# Nanobody variants against a Streptomyces STAS domain regulator

The target was a regulator with an STAS domain, from Streptomyces.

Target sequence: MNTTASPSHILQVPIRTDRGAARRPLPGVVASCRTEGTTLSIAVQGEIDHFTVAPLSALLTSAAAFGHTRLVVDASLVTFCDSGFLNALLAWRRGGRRLVLAAASAAVKRLLAATRSGKLLTQEARR

Starting nanobody, numbered sequentially along the chain: EVQLVESGGGLVQPGRSLTLSCAASGFTPGITFMGWYRQAPGKQRELVAAILVGEIIYADSVKGRFTISRDNAKNSIYLQMNSLRPEDTALYYCAALRLGSNPLYWGQGTQVTVSS

This is the structural model for those sequences.
């Protein structure tokens, strides 16, 4: 059993969520992905911790290597997170790349408060 | 070291289908990302589809039309592109990333042209 790239993913992707919200399974941590210019915009979801963060880290590493310089993250659907999530976002900022946390769930806000990391995740391009 | 070779590009009419292939050779254990980027004339490269650890991601622009798949025995990924549109015209690159590696591995690209 080496791959799960199955027809079921095809059936899920073409269906807009406005046709029946319960029809969209959410098996992974990256719910959506769009690029425009040098900006990568993603929505993340579910539990993002040391055990589940690898797909996000791989996506961000590939985007940085491809030359994206700005990341916009909607984290409003994150139900649990630990320092694995924070570390993936901090790794993005290496080299002066921009990070915008466009939305955050309560779980994400608690993590940022507990680690005093809200300011570290906000890139200050003005100075 | 990983070498990536793409194939399957060509000229097709709108509404038709193509399957792209990417074969990986060399040392492939530890690959955490394998997928497709494309670059249209005058535009920047964009992610199309990728197989990540434990999930598959599609760019919003291709969801429902493109399917990425993997054959681990052949160290290959495929991109089935259905309902092709002129805006899908681009040079398609296979890309791979190994855990702990800084360089992203790239193929040379295969051209897809969708035109009447």
């Amino acid at each position: 059993m080496n791959t799960t790239a199955s027809p079921s993913h095809i059936l899920q992707v073409p269906i807009r969520t406005d046709r029946g919200a319960a029809r969209r399974p959410l098996p992974g941590v990256v719910a959506s992905c769009r690029t425009e210019g040098t900006t990568l915009s993603i929505a993340v979801q579910g539990e993002i911790d040391h055990f589940t963060v690898a797909p996000l880290s791989a996506l961000l590493t590939s985007a940085a290597a491809f030359g994206h310089t700005r990341l916009v993250v909607d984290a409003s659907l994150v139900t649990f997170c630990d320092s694995g999530f924070l570390n993936a976002l901090l790794a993005w900022r290496r080299g002066g790349r921009r990070l915008v946390l466009a939305a955050a769930s309560a779980a994400v806000k608690r993590l940022l408060a507990a680690t005093r990391s809200g300011k570290l995740l906000t890139q200050e391009a003005r100075r | 070291e990983v070498q990536l070779v793409e194939s399957g590009g060509g000229l097709v009419q709108p509404g038709r289908s193509l399957t792209l292939s990417c074969a990986a050779s060399g040392f492939t254990p530890g690959i955490t990302f394998m997928g497709w980027y494309r670059q249209a004339p005058g535009k920047q490269r964009e992610l199309v589809a990728a197989i990540l650890v434990g999930e598959i991601i599609y760019a919003d622009s291709v969801k429902g039309r493109f399917t990425i798949s993997r054959d681990n025995a052949k160290n290959s990924i495929y991109l089935q592109m259905n309902s092709l549109r002129p805006e899908d015209t681009a040079l398609y690159y296979c890309a791979a990333l190994r855990l702990g590696s800084n360089p992203l591995y790239w193929g040379q690209g295969t051209q897809v042209t969708v035109s009447s």

Nothing was measured in a lab: every structure and every outcome here came from computational prediction.

## 1. T28I

After T28I, the binder showed a predicted gain in affinity over the starting design. This position sat in CDR1, and neither threonine nor isoleucine kept a lasting contact with the target. The pose moved, and the binder's framework Asp60 settled against target Cys33, but the contacts offered no direct explanation for the gain. T28I was carried forward.

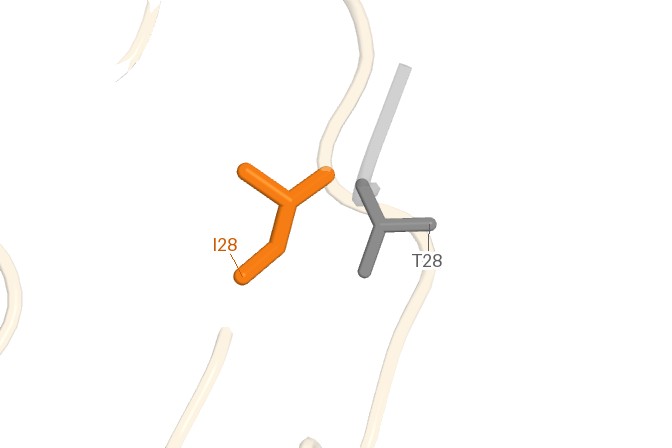
T28I, with the old side chain in gray and the new in orange; target residues, blue in the close-ups, were too distant to draw here. Dashes in these pictures mark polar contacts in a single prediction; the text follows the consensus of the predictions, so the two can differ.

## 2. E55V

The modelled interaction between the target and the E55V variant suffered badly compared with the best design so far. In CDR2, Glu55 had rested against target Gly28, Val29, Val30 and Pro55, hydrogen bonding to the backbone of Val29 and Val30. With valine, no reliable pose emerged. A valine side chain cannot form those bonds, which probably cost the loop an anchor. Glutamate stayed.

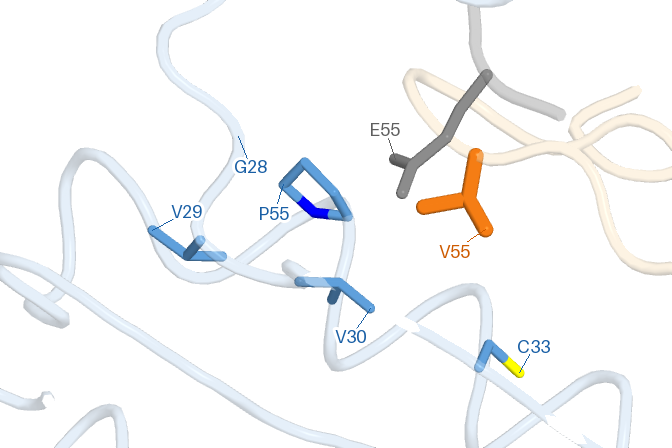
E55V beside target Gly28, Val29, Val30, Cys33 and Pro55.

## 3. F33Y

Introducing F33Y brought a steep decline in predicted binding. The binder's Phe33, in CDR1, had leaned on Ser62 of a target helix, whereas the tyrosine candidate could not be placed with confidence. The only addition was a hydroxyl, so perhaps the site lacked room for it or a partner to bond with. The replacement was dropped.

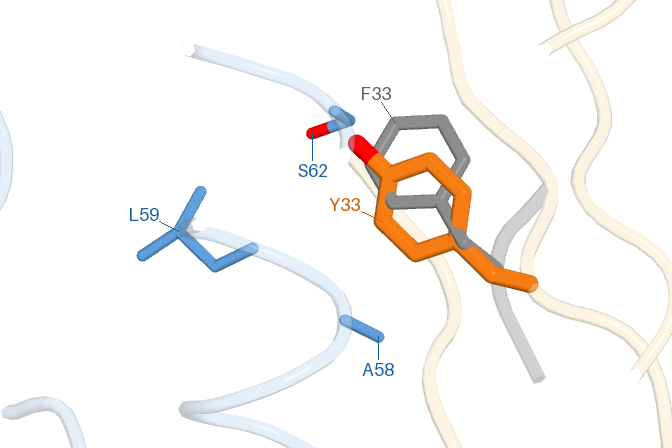
F33Y laid onto the earlier pose, with target Ala58, Leu59 and Ser62.

## 4. F33L

With F33L, the binder appeared in the prediction to hold the target about as tightly as the best design so far. Leucine traded the ring's contact with target Ser62 for one with Ala58. As the pose adjusted, binder Leu97 also reached Ala58, and binder Arg45 gained a backbone hydrogen bond to target His68. Another hydrophobic shape could apparently serve here, but without a clear advantage, Phe33 remained.

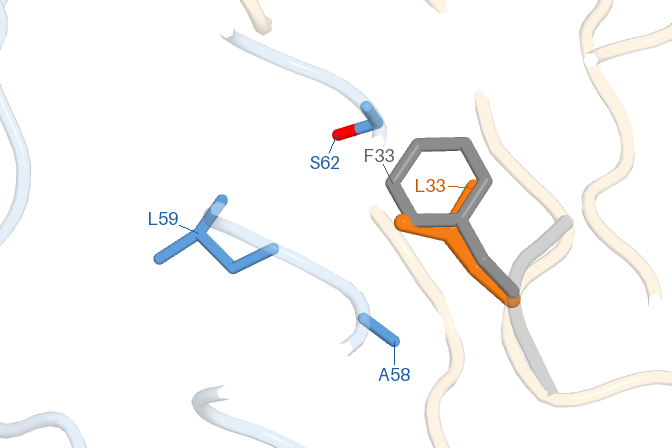
F33L next to target Ala58, Leu59 and Ser62.

## 5. I57P

After I57P, the binder showed a large loss in computed affinity relative to the best design so far. Ile57, in CDR2, had bridged the hydrophobic side chains of target Val30 and Leu59. Proline left the complex without a dependable arrangement. Its ring has less reach and restricts the backbone, and either property might have been responsible. Isoleucine was retained.

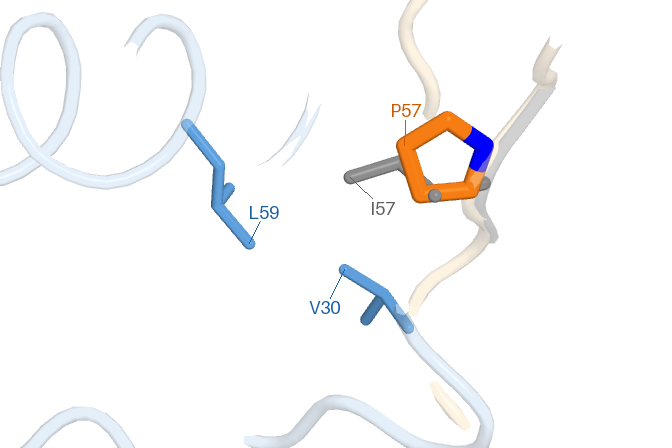
I57P placed on the earlier pose, near target Val30 and Leu59.

## 6. E55Q

The predicted interaction between the target and the E55Q variant benefited greatly. Glutamine still lay against target Gly28, Val30 and Pro55 and bonded to the Val30 backbone. In the shifted pose it gave up the contacts with Val29, and binder Asp60 stopped packing against target Cys33.

So why might a sparser set of contacts have done better? Glutamine has nearly the shape of glutamate, but it is neutral and can donate hydrogen bonds as well as accept them. It plausibly gripped the backbone without the cost of burying a charge among nonpolar residues. E55Q joined T28I in the best design so far.

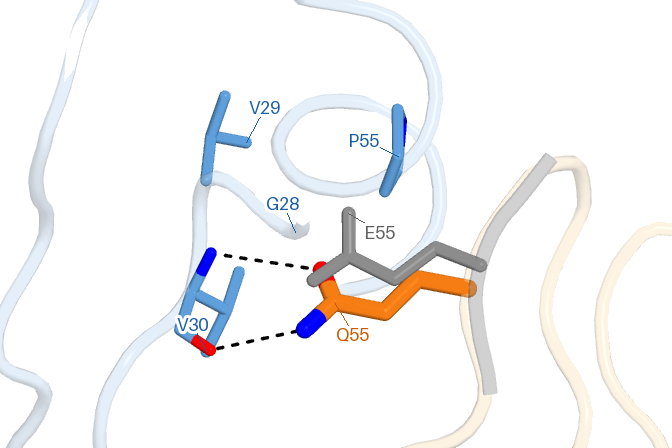
E55Q with target Gly28, Val29, Val30 and Pro55.

## 7. Q55Y

Introducing Q55Y gave a sharp decline in modelled binding. The pose changed, and although tyrosine touched the same target residues as glutamine, Gly28, Val30 and Pro55, the hydrogen bond to the Val30 backbone was gone. That suggested that covering this patch was not enough, and that a polar group had to arrive at a suitable distance. Gln55 was kept.

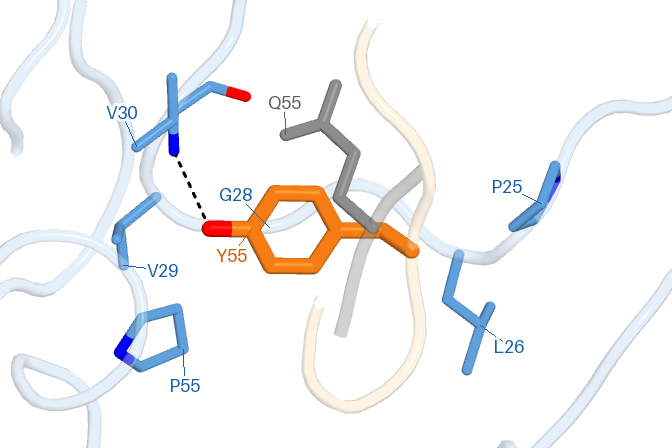
Q55Y, with the old binder laid onto the new pose, among target residues including Gly28, Val29, Val30 and Pro55.

## 8. F33M

With F33M, the binder was predicted to hold the target less tightly. In the best design so far, Phe33 touched both Ser62 and Phe66 on the target helix; methionine, in an altered pose, kept only Ser62. A flexible chain was probably a poorer partner for Phe66 than a broad, rigid ring, and the candidate was set aside.

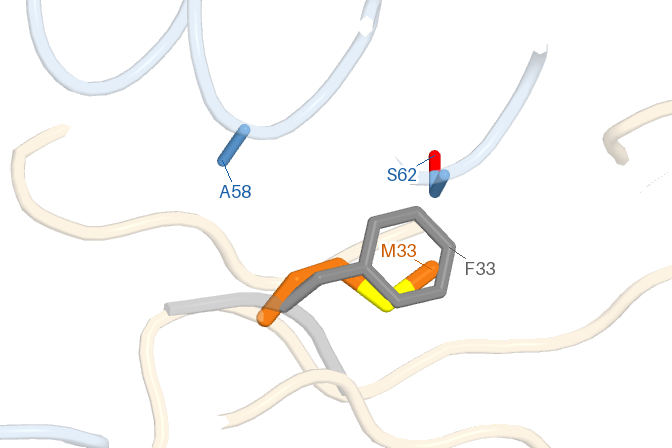
F33M near target Ala58 and Ser62, with the old binder overlaid on the new pose.

## 9. Q55K

After Q55K, the binder showed a heavy loss in expected affinity against the best design so far. Glutamine's fit against target Gly28, Val30 and Pro55 gave way to a complex with no trustworthy pose. Lysine is longer and positively charged, so the result fitted the idea that this site preferred a neutral amide to a charge of either sign. Glutamine stayed in place.

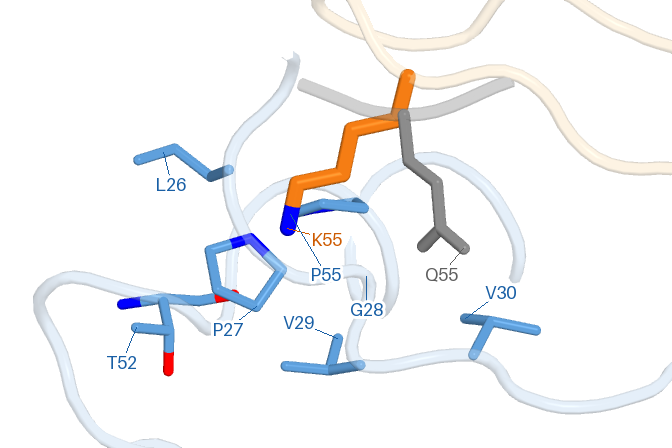
Q55K on the earlier pose, with target residues including Gly28, Val29, Val30 and Pro55.

## 10. I57Q

The computed interaction between the target and the I57Q variant suffered severely. Where binder Ile57 had nestled against target Val30 and Leu59, glutamine produced no convincing placement. Those target side chains offer an amide nothing to bond with. Together with the proline result, this pointed to a need for hydrophobic bulk with enough reach, and Ile57 was kept.

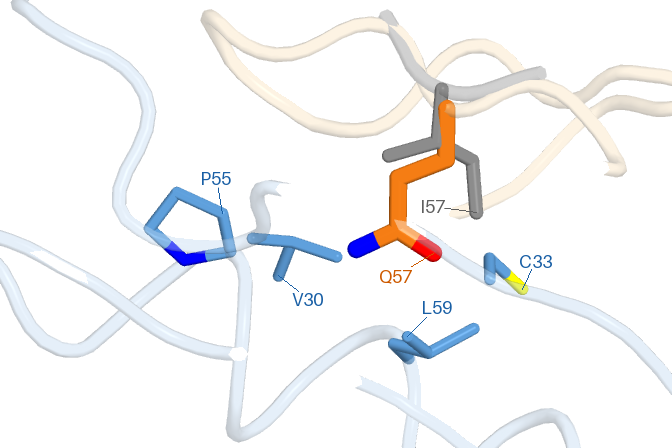
I57Q superimposed on the earlier pose, beside target Val30, Cys33, Pro55 and Leu59.

## 11. A95V

Introducing A95V produced essentially no shift in predicted binding. At the base of CDR3, alanine and valine both touched target Phe66. The binder repositioned, bringing its Phe33 against target Ala58, while its Tyr37 packed against target Ser62 and bonded to the Ala63 backbone. The extra bulk seemed tolerated, but the added contacts brought no net benefit, and Ala95 remained.

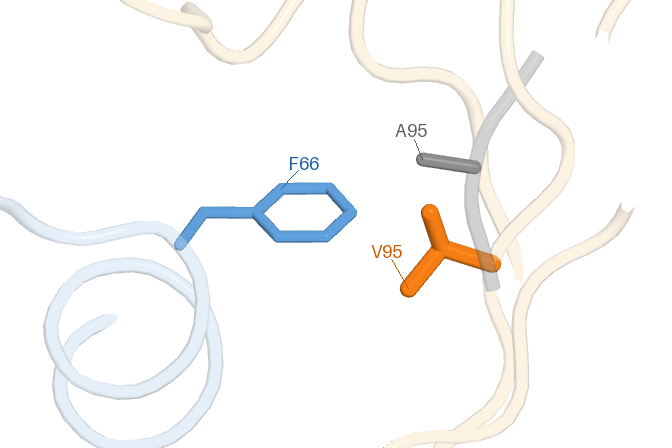
A95V beside target Phe66.

## 12. G54R

With G54R, the modelled binder appeared to hold the target less tightly. Gly54 in CDR2 had only grazed target Pro55, and arginine found no stable partner. The pose shifted, with binder Tyr37 gaining contacts at target Ser62 and Ala63, and binder Arg45 at His68. Those gains did not explain the decline; possibly the turn relied on glycine's backbone freedom. Glycine was retained.

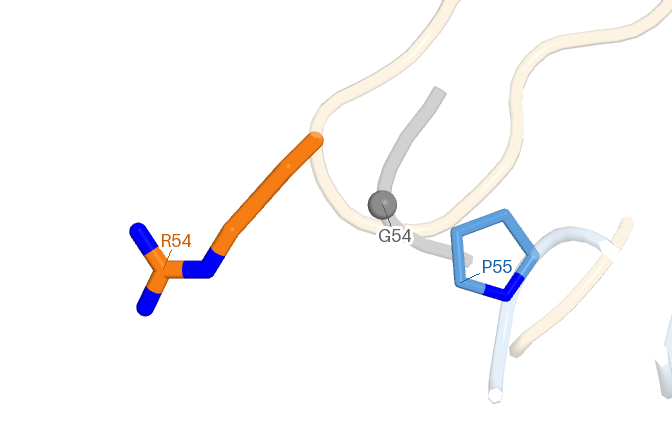
G54R near target Pro55.

## 13. F33Q

After F33Q, the binder showed a major loss in predicted affinity relative to the best design so far. The ring's contacts with target Ser62 and Phe66 disappeared, and glutamine merely brushed Ala58. In the new pose, binder Asn102 took over from Leu97 against target Thr61. A flexible, polar side chain seemed poorly suited to this largely nonpolar helix face, and Phe33 stayed.

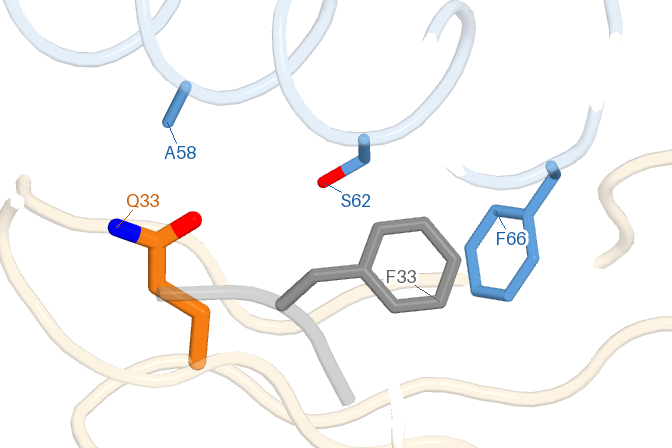
F33Q with target Ala58, Ser62 and Phe66.

## 14. V53G

The interaction between the target and the V53G variant was predicted to suffer greatly. Val53 in CDR2 had only skimmed target Ala54, Pro55 and Ala58, and glycine made no persistent contact.

The effects spread further, though. As the pose moved, binder Gln55 lost its packing against target Val30 and Pro55, and binder Asp60 lost a hydrogen bond to the target's Cys33 backbone. New contacts from binder Tyr37 and Arg45 did not compensate. Valine may have held CDR2 in shape for its neighbors, and it was kept.

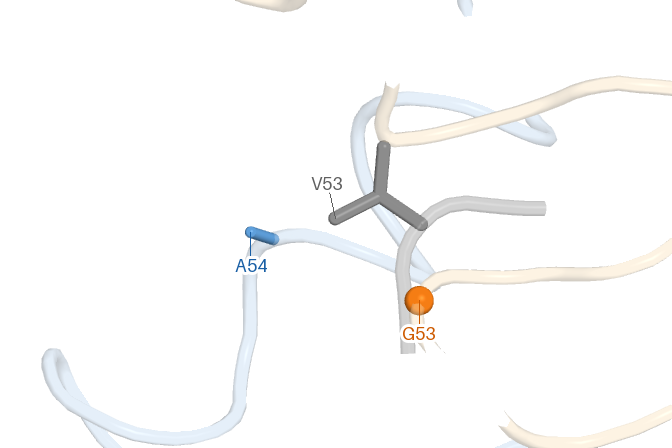
V53G next to target Ala54.

## 15. L52A

Introducing L52A gave an improvement in predicted binding. Leu52 in CDR2 had touched target Pro55, Ala58 and Leu59, while alanine reached only Pro55. The binder resettled, with its Phe33 meeting target Ala58 and its Tyr37 packing against Ser62 and bonding to the Ala63 backbone.

A smaller side chain may have let the helix sit more comfortably. However, the same new contacts had appeared with A95V without benefit, so they could not explain the gain alone. L52A was carried forward.

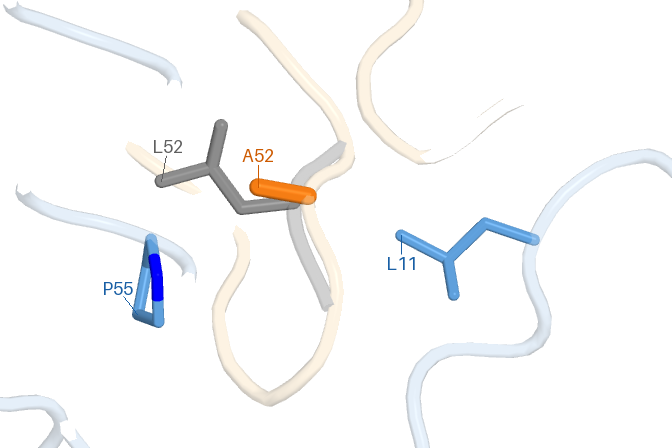
L52A with target Leu11 and Pro55, the old binder laid onto the new pose.

## What the predictions favored

The best design overall was T28I+L52A+E55Q, which had a confidently modelled interface and was predicted to bind far better than the start.

Final sequence: EVQLVESGGGLVQPGRSLTLSCAASGFIPGITFMGWYRQAPGKQRELVAAIAVGQIIYADSVKGRFTISRDNAKNSIYLQMNSLRPEDTALYYCAALRLGSNPLYWGQGTQVTVSS

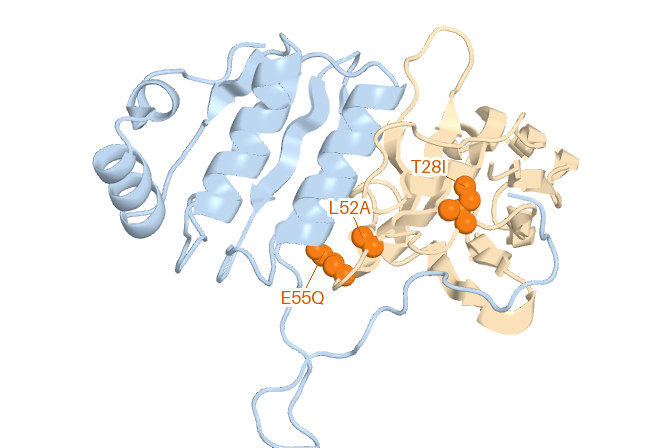
The whole final complex, with the target in pale blue, the binder in pale orange and the side chains of T28I+L52A+E55Q as orange spheres.

So what did this target want? At its loop from Gly28 to Val30, the predictions favored a neutral amide at binder position 55, able to hydrogen bond to the backbone. Glutamate, valine, tyrosine and lysine all fared much worse. Nearby, they favored hydrophobic Ile57 against target Val30 and Leu59, in a CDR2 with a small Ala52 and with Val53 and Gly54 intact. Binder Ile28 was preferred to threonine for reasons that remained unclear.

Along the target helix, the predictions favored phenylalanine at binder position 33, with leucine comparable in the one setting tried. Binder Tyr37, Arg45, Ala95, Leu104 and Trp106 surrounded target Phe66, and Leu97 covered target Ala58 and Thr61. On the adjoining target strand, Cys33 hydrogen bonded with binder Asp60, which also formed a salt bridge with target Arg34. Of these supporting positions only 95 was varied, so the others' roles rested on the modelled structure alone.

The predictions argued against tyrosine, methionine or glutamine at binder position 33, charge or a bulky ring at 55, proline or glutamine at 57, and replacements likely to disturb the CDR2 turn, even where it hardly met the target.